# Editing a nanobody against a Bacillus YokE-like PH domain protein

The target is a YokE-like PH domain-containing protein from Bacillus.

Target sequence: MNTLLTEAKHMLHYDEIIISSIKCSLETFQYRGAARPGVLILTNQKLFFYGPNMLGKAMFEEYSYHEISTIKEQKNLFGTKISILYGTEWVKFKYIQSSNPEAFVEKVREKILLSK

Starting nanobody, numbered sequentially rather than by an antibody scheme: QVQLQESGGGLVQAGGSLRLSCAASGNIFRIVKMGWYRQAPGKEREFVAGIDSYGGTKYADSVKGRFTISRDNAKNTVYLQMNSLKPEDTAVYYCAVAALNPSRPRRGDVYWGQGTQVTVSS

Computed backbone of the complex, before any changes:
Amino acid sequence: MNTLLTEAKHMLHYDEIIISSIKCSLETFQYRGAARPGVLILTNQKLFFYGPNMLGKAMFEEYSYHEISTIKEQKNLFGTKISILYGTEWVKFKYIQSSNPEAFVEKVREKILLSK
Amino acid sequence: QVQLQESGGGLVQAGGSLRLSCAASGNIFRIVKMGWYRQAPGKEREFVAGIDSYGGTKYADSVKGRFTISRDNAKNTVYLQMNSLKPEDTAVYYCAVAALNPSRPRRGDVYWGQGTQVTVSS
Repeated sequence: MNTLLTEAKHMLHYDEIIISSIKCSLETFQYRGAARPGVLILTNQKLFFYGPNMLGKAMFEEYSYHEISTIKEQKNLFGTKISILYGTEWVKFKYIQSSNPEAFVEKVREKILLSK
Repeated sequence: QVQLQESGGGLVQAGGSLRLSCAASGNIFRIVKMGWYRQAPGKEREFVAGIDSYGGTKYADSVKGRFTISRDNAKNTVYLQMNSLKPEDTAVYYCAVAALNPSRPRRGDVYWGQGTQVTVSS
């Protein structure tokens, strides 16, 4: 986590403040269940996913709070899945590594509400 | 495709100065972040300096007050002015650029240059 989070911080604005973060995987191709491991970071400016270098290139995705219409959490026997509806597209995060993913989701909902 | 070209490295005596340049070219929608990293023989690559799209800067403690990062947005170029150089600054310096993909404006990738050698003799 520390090395991954340190790398992710270098991608944020200097004045951007991290509120919370969770280790997870971004679903990249639905048909084969492919997912990119990384960290999902809640900041005072945006929701941000950073995928560290794997097979050539690190990647990131940025999600503006005002464009997220909903966030939901689904828990089953094998773990937690978090999904956001961003514009018209569902963005899905799997393999959540947190003892309290509900707290992360509620903080994101709070940011979405305040962005109205 | 994005390509990075570093330049400005070389051999310099302790106390001297060098200016590194890194120009990004290719299919770029927008550059979000630019920065410099370095790797000395037998060590891990370490962060040196970064500059964000708002002009905010960050420096490793070991270079604060001696190195200055800047960017020219019109040329997609980042610079590292290195003053008061020390032998421990000897390393291969790598440019890193975080740029948004023209096909997916929300998605970005991080690109790395080939590296430029800086050698500081005592």

All structures and binding outcomes here are computed predictions, not laboratory measurements.

## Round 1: A98L and G108S

In the binder's CDR3, A98 rests against target M11 and F60, and G108 shares a backbone hydrogen bond with F60. Would A98L with G108S improve predicted binding over the starting design, our first reference?

No, it is a large setback, and the reference stands. No reliable pose emerges. Either larger side chain might crowd the area around F60.

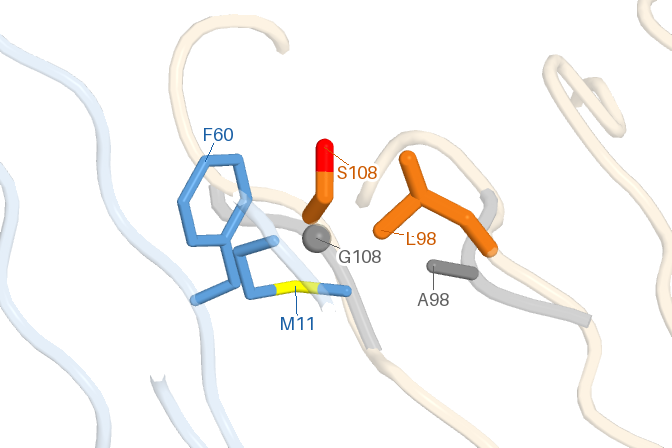
A98L and G108S near target M11 and F60, with old side chains gray, new ones orange and target residues blue. The close-ups each come from a single predicted structure, whose polar contacts are dashed; the discussion ignores those that don't recur across predictions.

## Round 2: K33T and A98S

K33 in CDR1 hydrogen-bonds to the target backbone at H10 and L12 and touches M11 and L12, while binder A98 meets M11 and F60. Does predicted binding go up, down or stay flat with K33T and A98S?

It stays flat, so neither is kept. T33 retains only the H10 bond and M11 contact, S98 touches only F60, and binder R106 gains target E61. The lysine's hold on L12 seems dispensable.

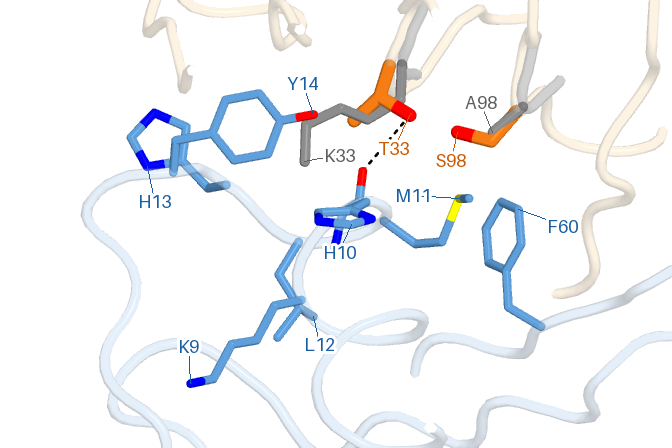
K33T and A98S beside target H10, M11, L12 and F60.

## Round 3: V32Q and R107E

V32 in CDR1 leans on target F60, and R107 in CDR3 lies against M59 and E61. Is V32Q with R107E predicted to help, hurt or be neutral?

It hurts badly and is dropped. The binder cannot be placed with confidence. A polar glutamine may suit F60 poorly, or the new glutamate may repel E61.

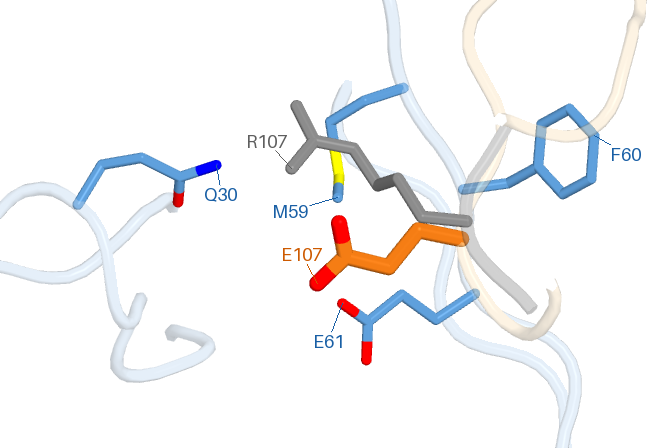
R107E near target M59, F60 and E61.

## Round 4: K58F and R107E

K58 in CDR2 touches target Y14, and binder R107 contacts M59 and E61. Should K58F with R107E be expected to bind better or worse than the reference?

Worse, so the reference stays. Again there is no trustworthy pose. The shared R107E points toward charge repulsion at E61, although neither round isolates it.

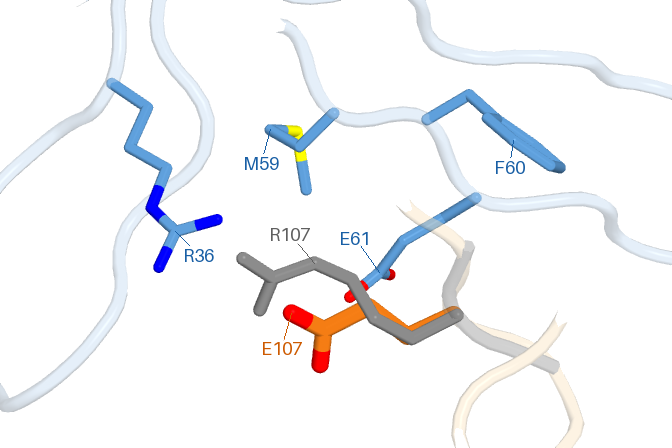
R107E with target R36, M59, F60 and E61.

## Round 5: R106H and D109S

In CDR3, R106 pairs its backbone with target E62 and touches Y63 and Y86, while D109 meets K57. Do R106H and D109S reduce predicted affinity?

No, it seems to increase, and both edits enter the reference. H106 keeps the arginine's contacts and adds E61, and S109 still touches K57, though framework Y37 loses its hydrogen bond to target H10. A compact ring may fit well beside the tyrosines, but either edit could be responsible.

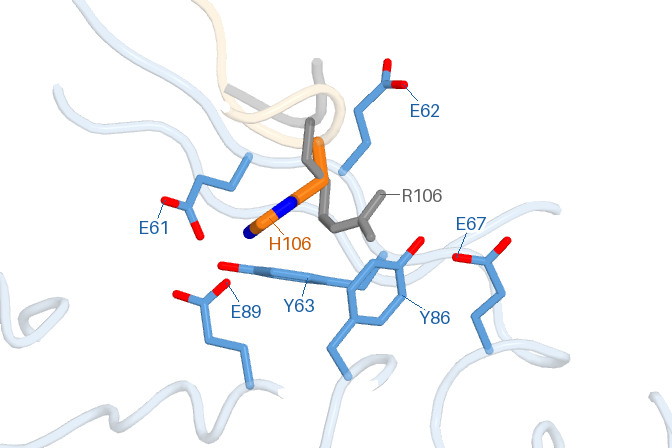
R106H among target E61, E62, Y63 and Y86.

## Round 6: D52V

D52 in CDR2 sits against target H13 and Y14 and hydrogen-bonds to the Y14 backbone. Would switching to D52V improve modelled binding?

No, it is a severe setback, and D52 stays. The variant has no dependable pose. Valine's side chain cannot accept a hydrogen bond, so an anchor is probably lost.

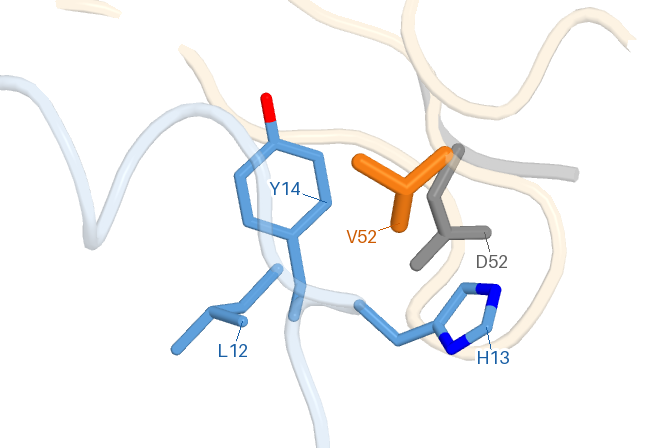
D52V laid onto the earlier design's pose, beside target L12, H13 and Y14.

## Round 7: K33F

Binder K33 now touches target M11 and Y14 and still bonds to the backbone of H10 and L12. Which way, if any, does K33F move predicted binding?

Up, and K33F is carried forward. F33 lies against H10 and M11, binder K58 gains hydrogen bonds to the backbone of K9 and L12, and binder V110 reaches F60. Binder R30 loses a salt bridge with E62, S53 its bond to H13, and D52 its packing against Y14. Aromatic packing on histidine and methionine plausibly outweighs these losses, with K58 taking over at L12.

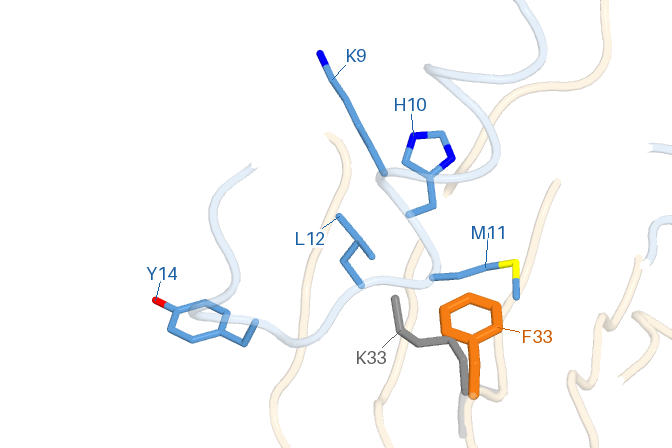
K33F beside target K9, H10, M11, L12 and Y14.

## Round 8: D52S

Binder D52 still touches target H13 and bonds to the Y14 backbone. Is the small, polar replacement D52S helpful, harmful or neutral in the prediction?

Very harmful, so it is discarded. S52 makes no lasting contact, and binder K58 lets go of L12 and Y14, although A98 picks up M11. Since valine also fails, this site probably needs aspartate's reach and charge.

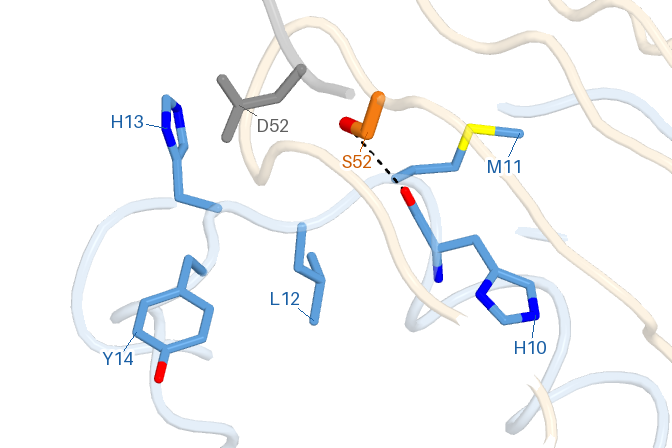
D52S near target L12, H13 and Y14.

## Round 9: G56V and S109R

G56 in CDR2 only grazes target Y14, and S109 in CDR3 rests on K57. Is G56V with S109R predicted to bind better or worse than the reference?

Far worse, and neither is kept. V56 presses on Y14, while binder D52 loses both H13 and its Y14 bond. R109 approaches the like-charged target R36, and binder R107 trades M59 for a salt bridge with E89. Displacement of D52 or charge repulsion could explain the drop.

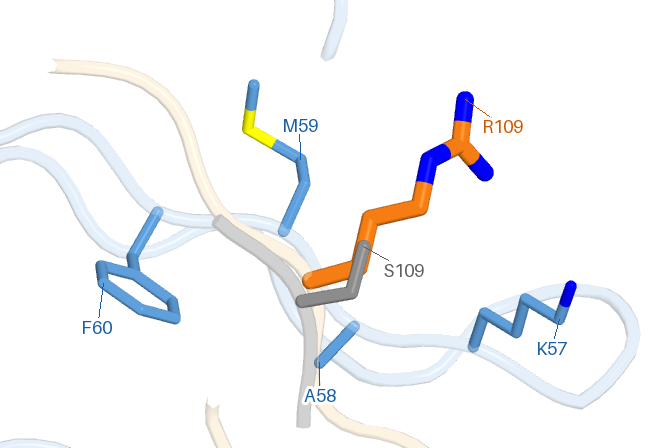
S109R beside target K57, A58, M59 and F60.

## Round 10: Y54A and R104H

Y54 in CDR2 lies on target H13, and R104 in CDR3 forms a salt bridge with E89. Do Y54A and R104H lower computed affinity?

No, it seems steady, and the reference is unchanged. Neither new residue holds a consistent contact. Binder R107 leaves M59 and pairs with E89, perhaps replacing the lost bridge, and the tyrosine appears to contribute little.

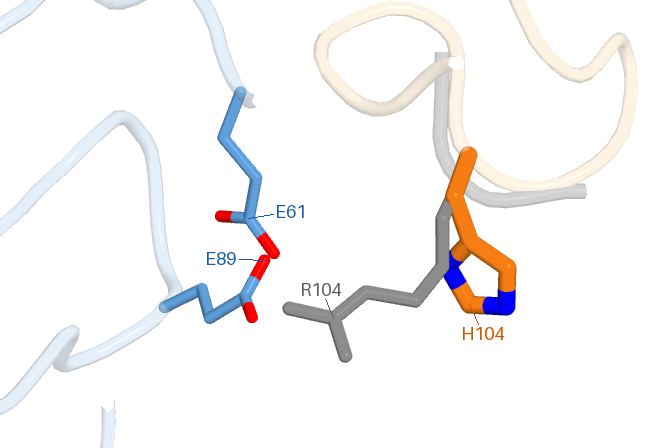
R104H with target E61 and E89.

## Round 11: Y54V

Binder Y54 rests its ring on target H13. Would adopting Y54V improve predicted binding?

No, it is a sideways move and is not retained. V54 just brushes target Y14, binder S53 regains its H13 bond, and K58 slips off Y14. These small changes may cancel out.

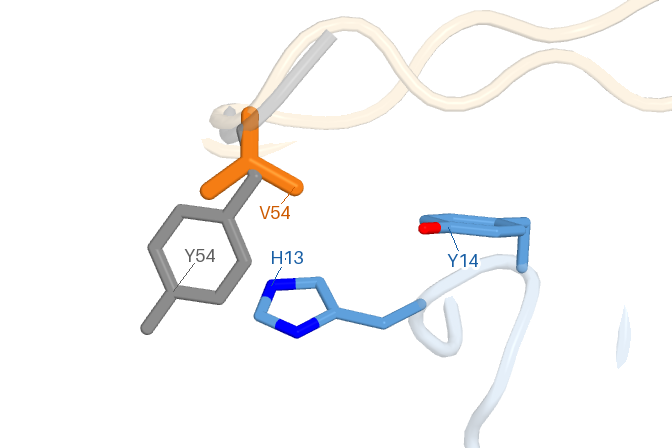
Y54V near target H13 and Y14.

## Round 12: Y54W and S109Q

Binder Y54 and S109 contact target H13 and K57, respectively. With Y54W and S109Q, is modelled binding up, down or flat?

Flat, so the reference holds. W54 spans H13 and Q45, Q109 skims A58, M59 and F60, and binder R107 again exchanges M59 for E89. Extra bulk at these positions seems to buy little.

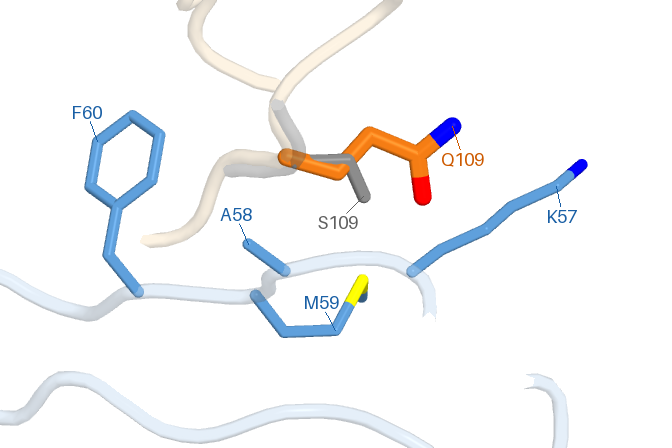
S109Q alongside target K57, A58, M59 and F60.

## Round 13: H106Y and G108F

In CDR3, H106 touches target E61, Y63 and Y86 and pairs backbones with E62, as G108 does with F60. Do H106Y and G108F help predicted binding, hurt it or leave it alone?

They hurt it greatly and are dropped. Both backbone bonds survive, Y106 adds V91 and a hydrogen bond to E89, and F108 lies against F60 and E62. However, binder L100 loses F60 and F33 loses H10. As in round 1, a side chain at 108 may crowd its neighbours, though both rounds include another edit.

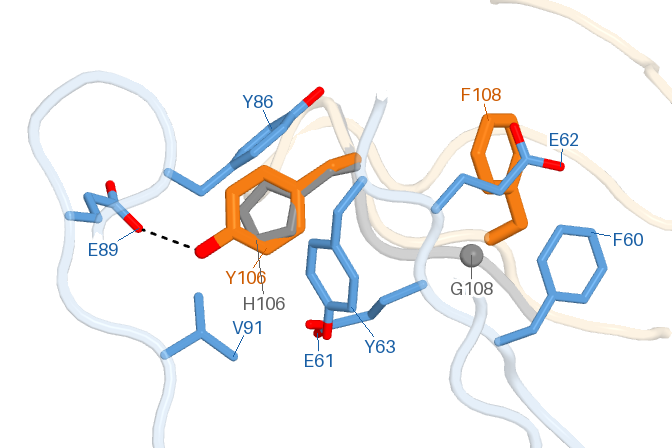
H106Y and G108F among target F60, E62, Y63, Y86, E89 and V91.

## Round 14: S109R

Binder S109 sits against target K57. Would S109R alone be expected to bind better or worse than the reference?

Neither; it is about the same, and S109 stays. R109 again nears target R36, and binder R107 loses M59, at no evident cost. This suggests that round 9's drop depends on G56V, probably through its disturbance of D52.

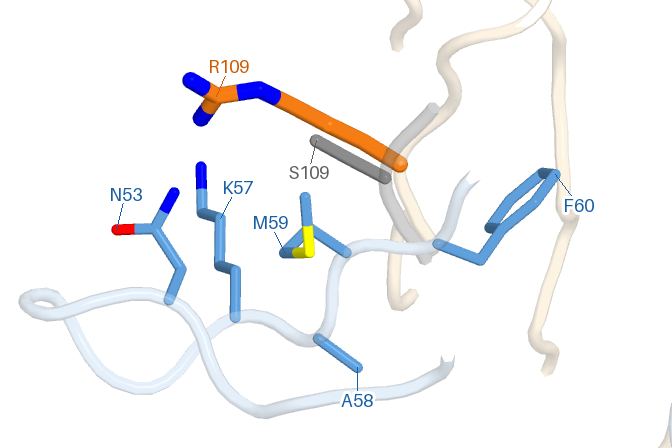
S109R near target N53, K57, A58 and M59.

## Round 15: V32P and Y54R

V32 in CDR1 touches target F60, and Y54 in CDR2 touches H13. Do V32P and Y54R weaken predicted affinity?

No, it appears to rise, and both join the reference. P32 contacts F60 and E62. R54 keeps H13 while adding a salt bridge to D15 and a hydrogen bond to Q45, and binder Y37 recovers its H10 bond. Arginine offers charge pairing that alanine, valine and tryptophan cannot, while proline may stiffen CDR1, so the credit cannot be divided.

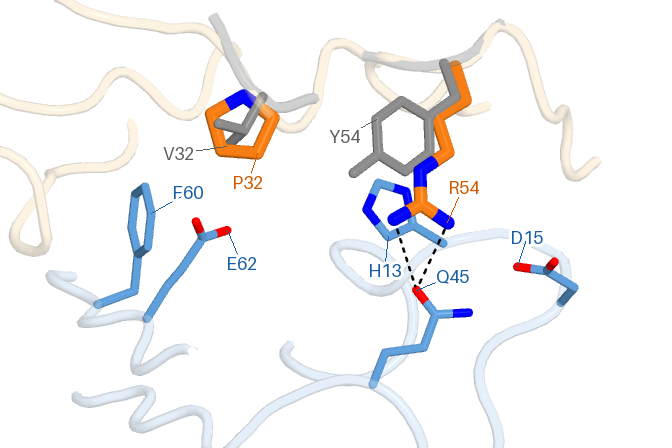
Y54R and V32P with target H13, D15, Q45, F60 and E62.

## Round 16: P32K and S53W

Binder P32 rests on target F60 and E62, while S53 in CDR2 scarcely reaches H13. Would P32K with S53W improve on the reference's predicted binding?

No, it is a setback, and both are discarded. K32 keeps F60 and forms a salt bridge with E62, W53 touches and hydrogen-bonds to H13, and binder Y37 loses its H10 bond. Round 5 tolerates that same loss, so the contacts do not readily explain the result.

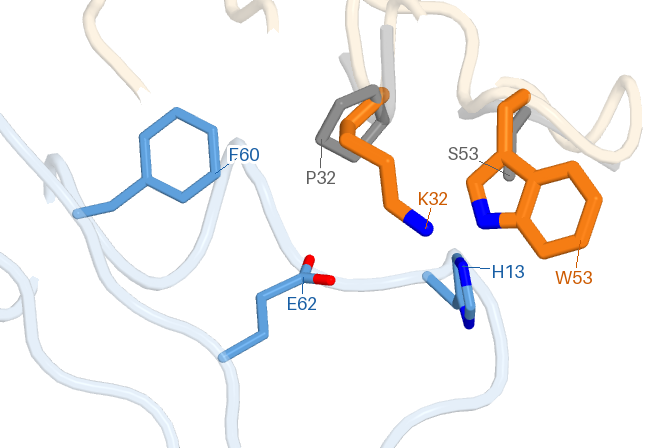
P32K and S53W beside target H13, F60 and E62.

## The design with V32P, K33F, Y54R, R106H and D109S

The best design overall comes from round 15 and is predicted to bind far better than the start, with a confidently modelled interface.

Final sequence: QVQLQESGGGLVQAGGSLRLSCAASGNIFRIPFMGWYRQAPGKEREFVAGIDSRGGTKYADSVKGRFTISRDNAKNTVYLQMNSLKPEDTAVYYCAVAALNPSRPHRGSVYWGQGTQVTVSS

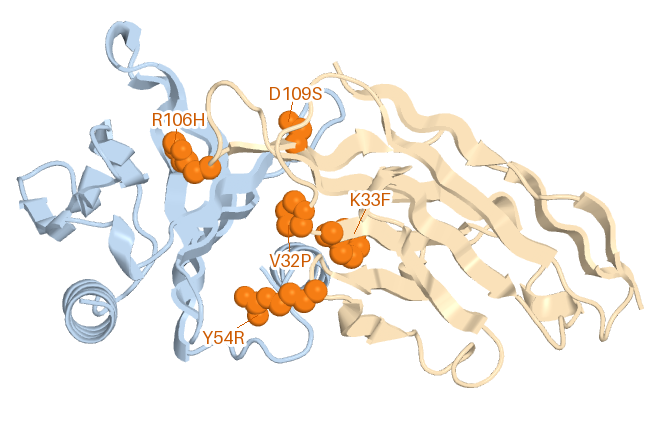
The final complex, with the target pale blue, the binder pale orange and side chains that differ from the start as orange spheres.

## What does this target want from a binder?

The predictions favor a grip on two patches. Along target K9 to D15, they favor aspartate at binder position 52 to bond with the Y14 backbone, and phenylalanine at 33 against H10 and M11. Binder K58 adds hydrogen bonds to the target backbone, and framework Y37 and F47 meet H10. Position 54 tolerates varied side chains, but arginine reaches D15 and is favored together with proline at 32.

Along target A58 to Y63, the predictions favor a CDR3 that pairs backbones through 106, 108 and 110, with binder P32, A98 and L100 gathered around F60. Histidine at 106 is favored together with serine at the fairly tolerant 109, while arginines at 104 and 107 complement target E89 and E61.

The predictions argue most directly against replacing D52. Paired edits also caution against replacing the glycines at 56 and 108, putting an acid at 107, or combining P32K with S53W. Added contacts do not ensure stronger predicted binding, especially when they displace existing ones.